# Reading a Binding Surface: A Minibinder Against a Nematode MSP-Domain Protein

The target is an MSP domain and PapD-like domain-containing protein from Tylenchina, a group of nematodes; the sequence shown may be only one domain of it. The MSP domain takes its name from the major sperm protein of nematodes. The binder is a 70-residue minibinder.

Target sequence: MSLNIDPPSSTFDAVKGGLNKHTIVNTTDKRHAFKIKCSNNTSYRVSSVYGFVDANGKKTIDVHRLPGGAPGPDRFVVQWAEVPNEESDPKAPFLAQAQSGEVVFNVEAKAGEEKKE

Starting binder sequence: SEEEEEERQFLEVVRTYERFIRIHESLLRRAERGEDVGGLTVEQLRENLRALRENLRAFLEEPSFQPEPV

Here is the predicted structure of the unmutated complex.
Amino acid sequence: MSLNIDPPSSTFDAVKGGLNKHTIVNTTDKRHAFKIKCSNNTSYRVSSVYGFVDANGKKTIDVHRLPGGAPGPDRFVVQWAEVPNEESDPKAPFLAQAQSGEVVFNVEAKAGEEKKE
Amino acid sequence: SEEEEEERQFLEVVRTYERFIRIHESLLRRAERGEDVGGLTVEQLRENLRALRENLRAFLEEPSFQPEPV
């Protein structure tokens, strides 16, 4: 009925950083614009902060954690708005404060491997 | 669109650096175990890795890839 995120969570090495992929899955017949928000936007970068997901389509977001920073959980919020096919600017509905929804996915940064003595 | 072009640049640059980093990490592990890796020293491999990681980090710090705060 709405957007879903696959997978809904992933893990990173906090010190080394890394790259994980999360796919926005649109099972509706409505094109969506999206904006990506994060509870820790210092440690993470994404391949698309704004974009579109076609009707009955998918959009994969690469999520990169920068090296360093504290371990712990963080949340990404994908804010979305339904848009007509003619819309060319994915920022427009958010600037206009159009009616929107949200879907989330979670990440956790772990302190890295412990060496056994 | 501008967003699509930025996404393509992100993917291309990140994939290229990750490939070179992985190659150097493999060579470094082999050199640290005492293997001869084409005459490269552990110190040379560590310096190359540091530079690659610094360059990738600098690229990733560009604001266009930073998600918005919650």

The site combines strands and loops. The target's I36, C38 and V46 offer nonpolar surface, K35, K37 and R45 bring positive charge, and D62 is acidic. The starting binder placed two helices and a C-terminal tail here. From helix 1, F10 packed against the target's V46 and S47; in the tail, E68 formed a salt bridge with K35, and its backbone paired with that of I36 and C38.

Every structure and every outcome below, whether gain, loss or standstill, is a computed estimate, not a measurement. Each design was compared with the incumbent, the best design up to that point.

## 1. P67M

The first change, P67M, was in the binder's tail. The variant was one to drop, predicted to bind the target far worse than the incumbent. P67 had packed on the target's I36, K37, C38, N41 and Y44, with a backbone hydrogen bond to N41. The model gave no reliable placement for M67, so its contacts are unknown. Methionine's flexibility, in place of a rigid proline, may have been a poor match.

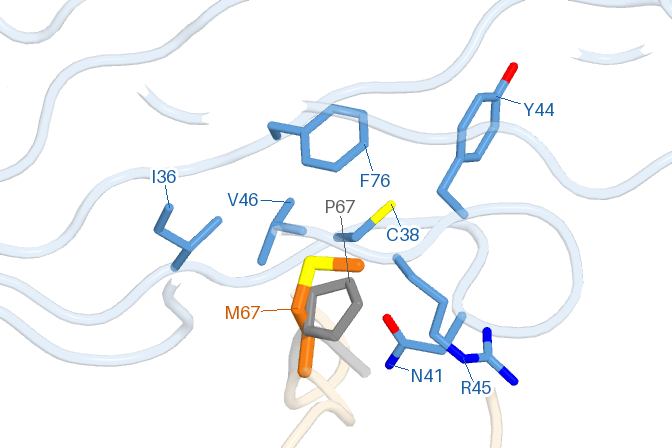
Close-up of P67M, with the old side chain in gray, the new one in orange and the target's I36, C38, N41, Y44, R45, V46 and F76 in blue. Throughout, dashed lines are the polar contacts of just the one model drawn; the text follows the consensus of the predictions, so the two can differ.

## 2. E61R

The second design carried E61R, at the end of helix 2. Were the binder to take on this change, the expected result would be essentially no change in binding, so the incumbent stayed. E61 had made only slight contact with the target's R45 and L66, whereas R61 packed on L66. F10 also gained contact with H64, while L60 lost its packing on R45. These gains and losses may have roughly offset one another.

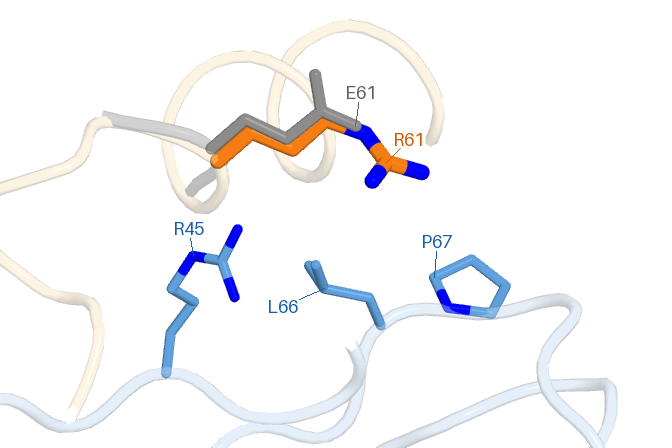
Close-up of E61R beside the target's R45, L66 and P67.

## 3. F10Q

Next came F10Q, in helix 1. Of the two, the incumbent was the better predicted binder by a wide margin, and it was retained. F10 had packed on the target's V46 and S47. Q10 could not be placed with confidence, but exchanging a large aromatic ring for a polar amide probably sacrificed nonpolar contact.

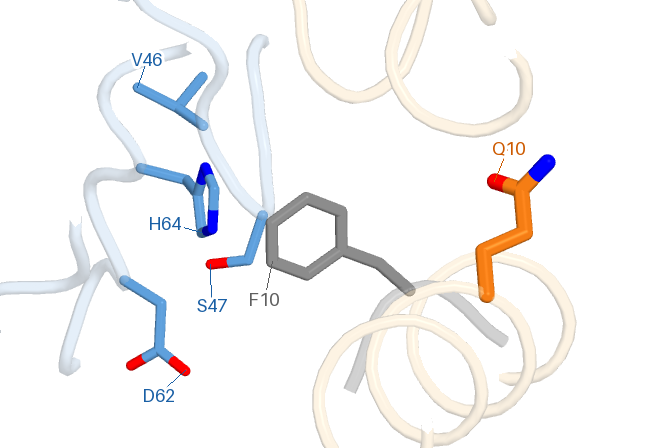
Close-up of F10Q, laid onto the earlier design's pose, with the target's V46, S47, D62 and H64.

## 4. E62P

The fourth change was E62P, where helix 2 gives way to the tail. With it, predicted binding to the target got worse, and the change was set aside. E62 had only grazed R45; P62 only grazed D62. The whole pose moved, bringing salt bridges from E2 to K91 and from E12 to R45, but costing E7 its packing on S47. Losing a negative charge near R45 may have hurt, though the contacts do not settle the matter.

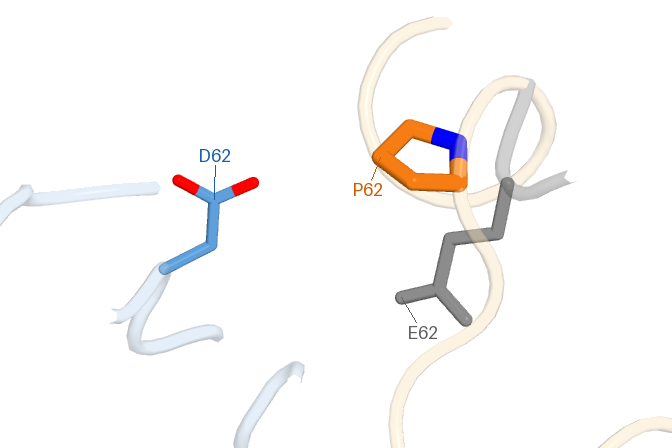
Close-up of E62P, with the old binder laid onto the new pose, beside the target's D62.

## 5. S64L

S64L changed a small polar residue in the tail to a larger nonpolar one. Provided it was present, the binder's hold on the target was predicted to tighten, and the variant became the incumbent. S64 had barely met V49. L64 packed on the target's R45, V46, S47 and H64, and the binder shifted: V13 now packed on L66, T16 on P67, and Y17 hydrogen-bonded to H64. The greater nonpolar surface of leucine plausibly helped.

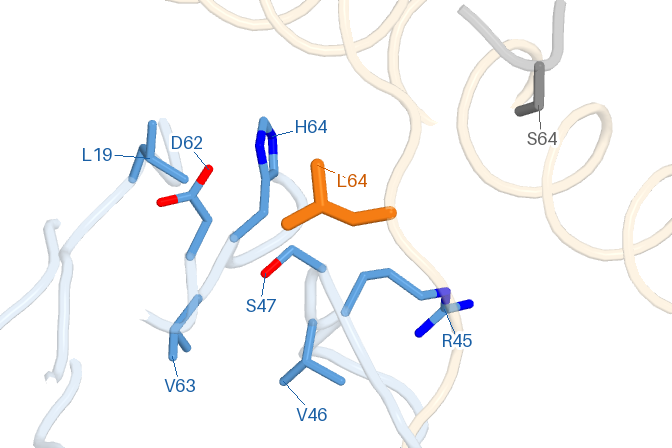
Close-up of S64L, with the old binder laid onto the new pose, beside the target's L19, R45, V46, S47, D62, V63 and H64.

## 6. E47S

The next change, E47S, was in helix 2. The variant was not a keeper: it was predicted to bind the target worse, so E47 remained. E47 had made only marginal contact with the target's K16, and S47 made no steady contact at all. Removing a negative charge near a lysine may explain part of the loss.

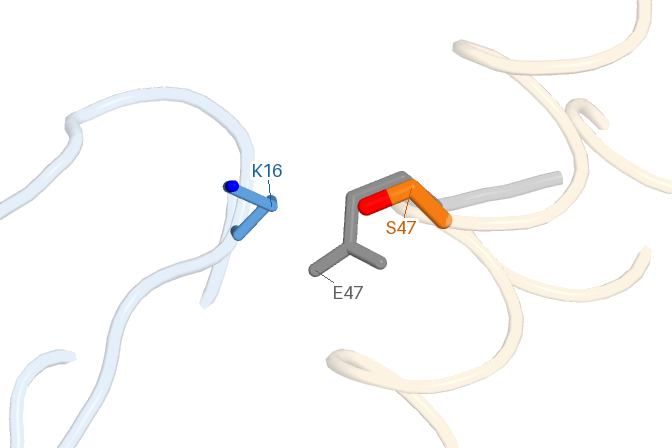
Close-up of E47S beside the target's K16.

## 7. L64P

L64P returned to the position altered in the fifth design. Were the incumbent to take on this change, the result would be a predicted loss of binding, so L64 stayed. P64 still packed on the target's R45, V46 and H64, but not on S47, which F65 now met instead. Y17 lost its hydrogen bond to H64, and the binder's P67 lost its contact with K37. Proline's smaller nonpolar side chain may have filled the space less well.

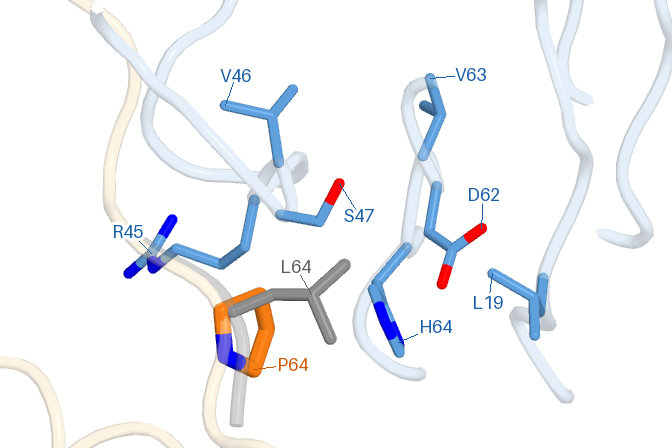
Close-up of L64P beside the target's L19, R45, V46, S47, D62, V63 and H64.

## 8. V13L and E47L

Two changes arrived together: V13L in helix 1 and E47L in helix 2. Of the two designs, the better predicted binder was clearly the incumbent, and neither change was kept. L13 packed on the target's R45 and L66, just as V13 had. L47 lost the faint contact with K16, and L64 lost its packing on R45. The missing negative charge at 47 may have contributed, but the pair cannot be separated.

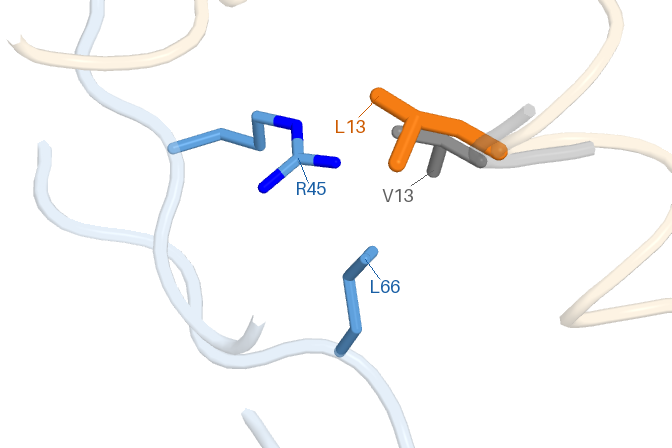
Close-up of V13L beside the target's R45 and L66.

## 9. E47D and V70Q

The ninth design paired E47D in helix 2 with V70Q at the binder's last residue. With both in place, binding to the target was predicted to get better, and both were carried forward. D47 made no steady contact. V70 had packed on K37, C38 and S39; Q70 packed on S39 and V77 and kept the backbone pairing with C38. D47 preserves the negative charge, and Q70 adds polarity near S39, but which change helped is unknown.

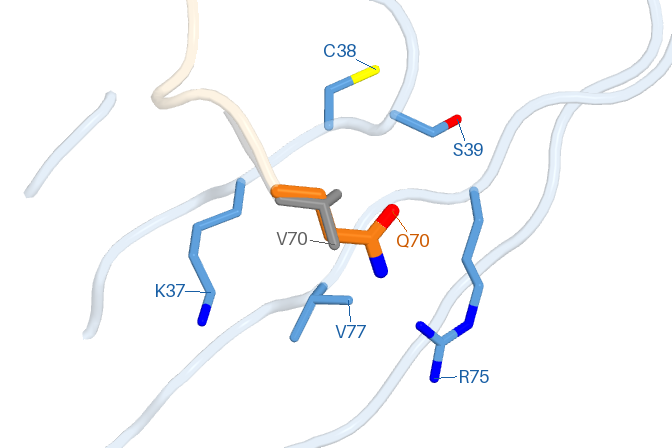
Close-up of V70Q beside the target's K37, C38, S39, R75 and V77.

## 10. F65E

F65E placed an acid in the tail. Provided it was present, the binder's hold on the target was expected to loosen severely, so F65 was retained. The backbone of F65 had paired with that of V46. The model offered no dependable position for E65; exchanging a large aromatic side chain for a charged one may have been unfavorable here.

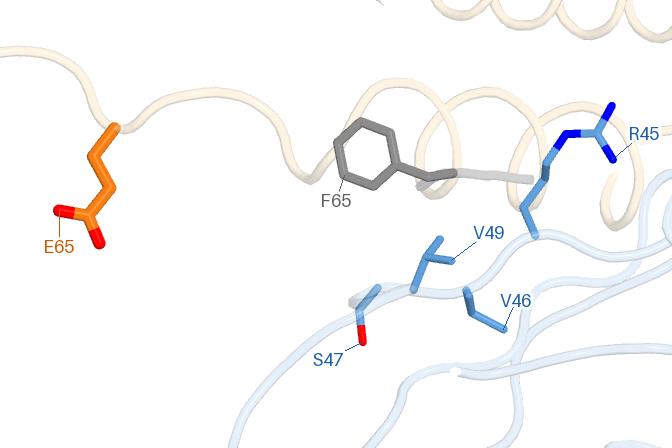
Close-up of F65E, laid onto the earlier design's pose, beside the target's R45, V46, S47 and V49.

## 11. E12D and Q66L

This design joined E12D in helix 1 with Q66L in the tail. The variant was a drop, predicted to bind the target far worse, and the incumbent stood. D12 kept the salt bridge with R45. Q66 had used its side chain to hydrogen-bond to the backbone of N41 while packing on N41 and R45; L66 of the binder kept only the packing. Leucine's side chain cannot replace that bond, a possible contributor, but the two changes were not tested apart.

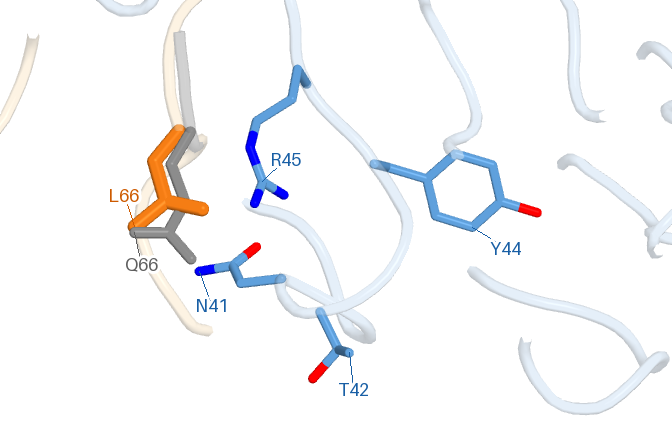
Close-up of Q66L beside the target's N41, T42, Y44 and R45.

## 12. Q66P

Q66P changed the same tail position alone. Were the binder to take it on, the computed result would be next to no change in binding, and Q66 remained. P66 packed on R45 but lost the side-chain bond to N41, and the neighboring P67 lost its backbone bond to N41 while gaining contact with F76. The loss of these bonds was apparently tolerable in this setting, perhaps because nonpolar contact compensated.

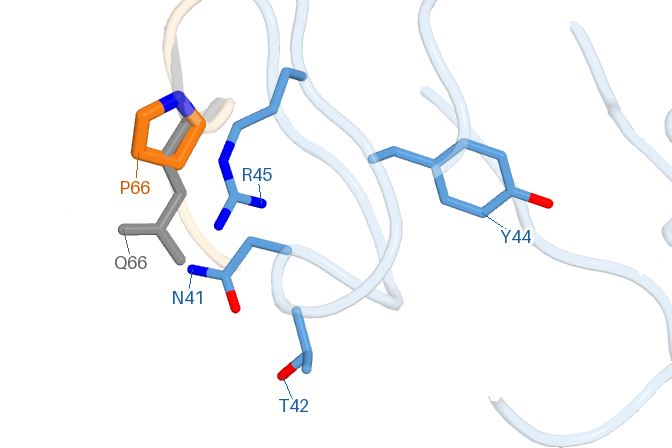
Close-up of Q66P beside the target's N41, T42, Y44 and R45.

## 13. F20V and Q66T

F20V, in helix 1, was combined with Q66T in the tail. Of the two designs, the incumbent was by far the better predicted binder, and it stayed unchanged. F20 had packed on the target's P67 and G68, whereas V20 reached only P67. T66 packed on N41 and hydrogen-bonded to R45, but no longer to the backbone of N41. Valine's smaller, non-aromatic side chain may have cost contact, though the shares of the two changes are unresolved.

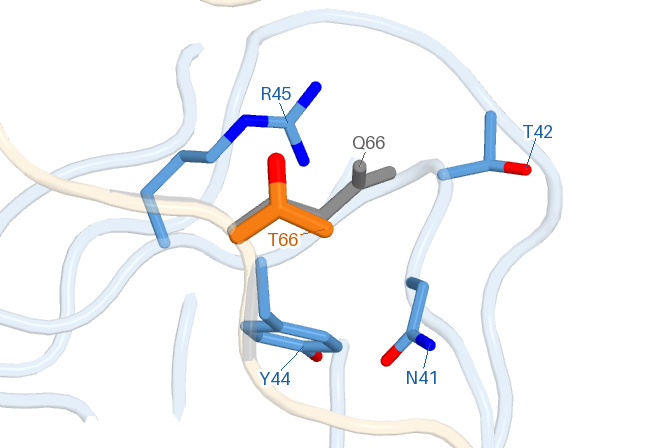
Close-up of Q66T beside the target's N41, T42, Y44 and R45.

## 14. E12I and P67I

The next pair was E12I in helix 1 and P67I in the tail. With both present, predicted binding to the target got far worse, and neither was adopted. E12's salt bridge with R45 disappeared, leaving I12 only light contact. I67 actually packed on more of the target, including V46 and F76, and kept the backbone bond to N41. Losing the negative charge opposite R45 is a plausible cost, but not an isolated one.

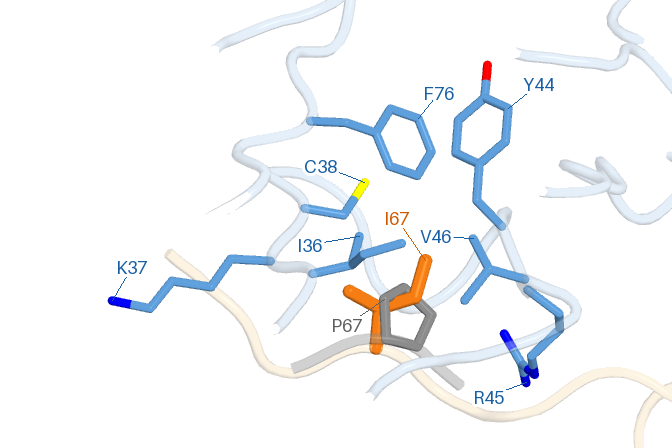
Close-up of P67I beside the target's I36, K37, C38, Y44, R45, V46 and F76.

## 15. P67V

P67V tested the same tail position by itself. Provided it was present, the binder's hold on the target was predicted to loosen greatly, so P67 stayed. No trustworthy position emerged for V67, leaving its contacts unknown. Like methionine and isoleucine, valine lacks proline's ring, and the rigidity that ring provides may matter here.

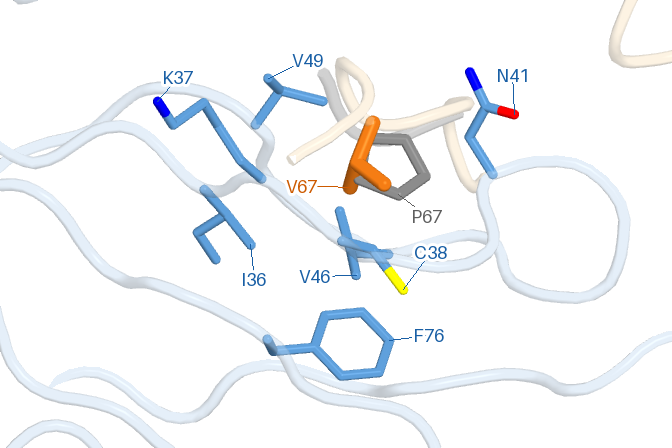
Close-up of P67V beside the target's I36, K37, C38, N41, V46, V49 and F76.

## 16. Y17H and Q44N

Y17H in helix 1 came with Q44N in helix 2. The variant was one to drop, with far worse predicted binding, and the incumbent was kept. Y17 had packed on the target's H64 and P67 and hydrogen-bonded to H64; H17 kept the packing but not the bond. N44 lost slight contacts with E113 and K115. The missing hydrogen bond may have mattered, although the changes were tested only together.

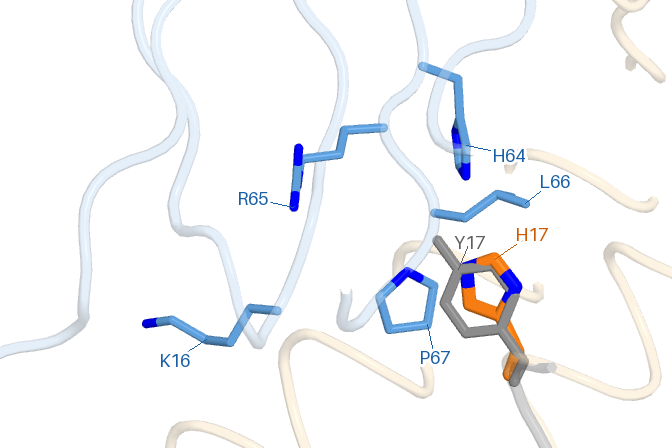
Close-up of Y17H beside the target's K16, H64, R65, L66 and P67.

## 17. Q66T

Q66T now appeared without F20V. Were the incumbent to take on this change, the result would be a large predicted loss of binding, so Q66 was retained. T66 again packed on N41 and exchanged the bond to N41's backbone for one to R45. E68 also gained a hydrogen bond to Y50. Threonine's shorter side chain may suit the position less well, but the contacts do not account for so large a loss.

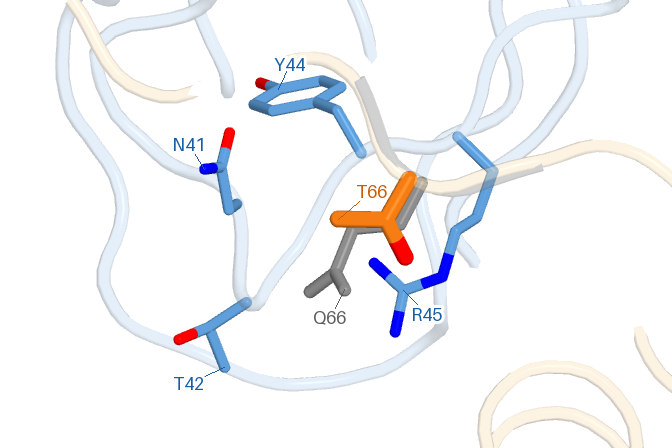
Close-up of Q66T in the single-change design, beside the target's N41, T42, Y44 and R45.

## 18. Q9N

The last change was Q9N, in helix 1. Of the two designs, the better predicted binder was the variant, and N9 was carried forward. Q9 had made no steady contact, while N9 hydrogen-bonded to the target's R45, and F65 gained packing on S47. The new polar contact may have helped.

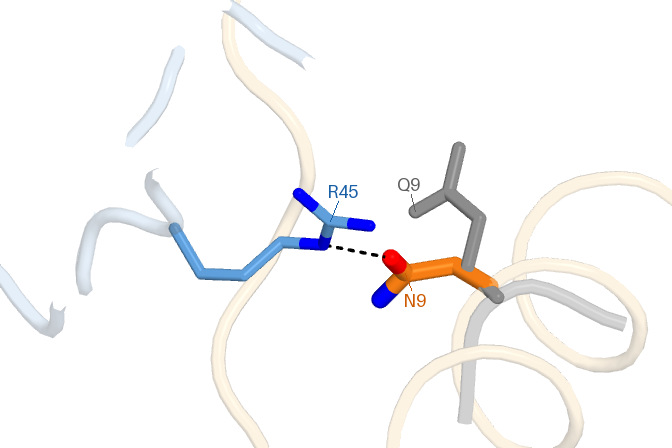
Close-up of Q9N beside the target's R45.

## The final design

The eighteenth design was the overall best, predicted to bind far better than the starting one. It carries Q9N, E47D, S64L and V70Q.

Final binder sequence: SEEEEEERNFLEVVRTYERFIRIHESLLRRAERGEDVGGLTVEQLRDNLRALRENLRAFLEEPLFQPEPQ

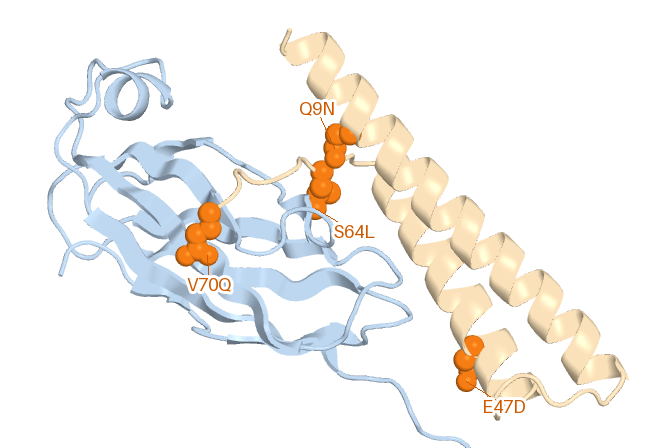
The whole final complex, with the target in pale blue, the binder in pale orange and the side chains that differ from the start as orange spheres.

## What this target wants from a binder

The predictions favor a tail that lies along the target's I36–C38 and R45–S47 segments. Position 67 carries much of the interface and favors proline: methionine and valine each fared far worse alone, as did isoleucine alongside E12I. Position 64 wants a sizeable nonpolar side chain, with leucine preferred to serine or proline. Position 65 favors phenylalanine over a charged glutamate. Position 66 accepts glutamine or proline but not threonine; leucine remains uncertain because it was tested only with E12D.

On helix 1, the predictions favor asparagine at 9 and an acid at 12, both facing R45, though the case for the acid rests on a paired change. Tyrosine at 17 and phenylalanine at 20 also look worth keeping, with the same reservation. Phenylalanine at 10 was preferred to glutamine in the starting pose, but it was not retested after the binder shifted. On helix 2, a negative charge at 47, near K16, appears useful, while position 61 tolerated a reversal of charge. Glutamine at 70 belongs to the best design, but its own contribution is unproven.

What the predictions advise against is replacing the tail's proline at 67, putting a charge at 65 or proline at 62, and judging a change by its contact list alone: I67 touched more of the target, yet its design was predicted to bind far worse.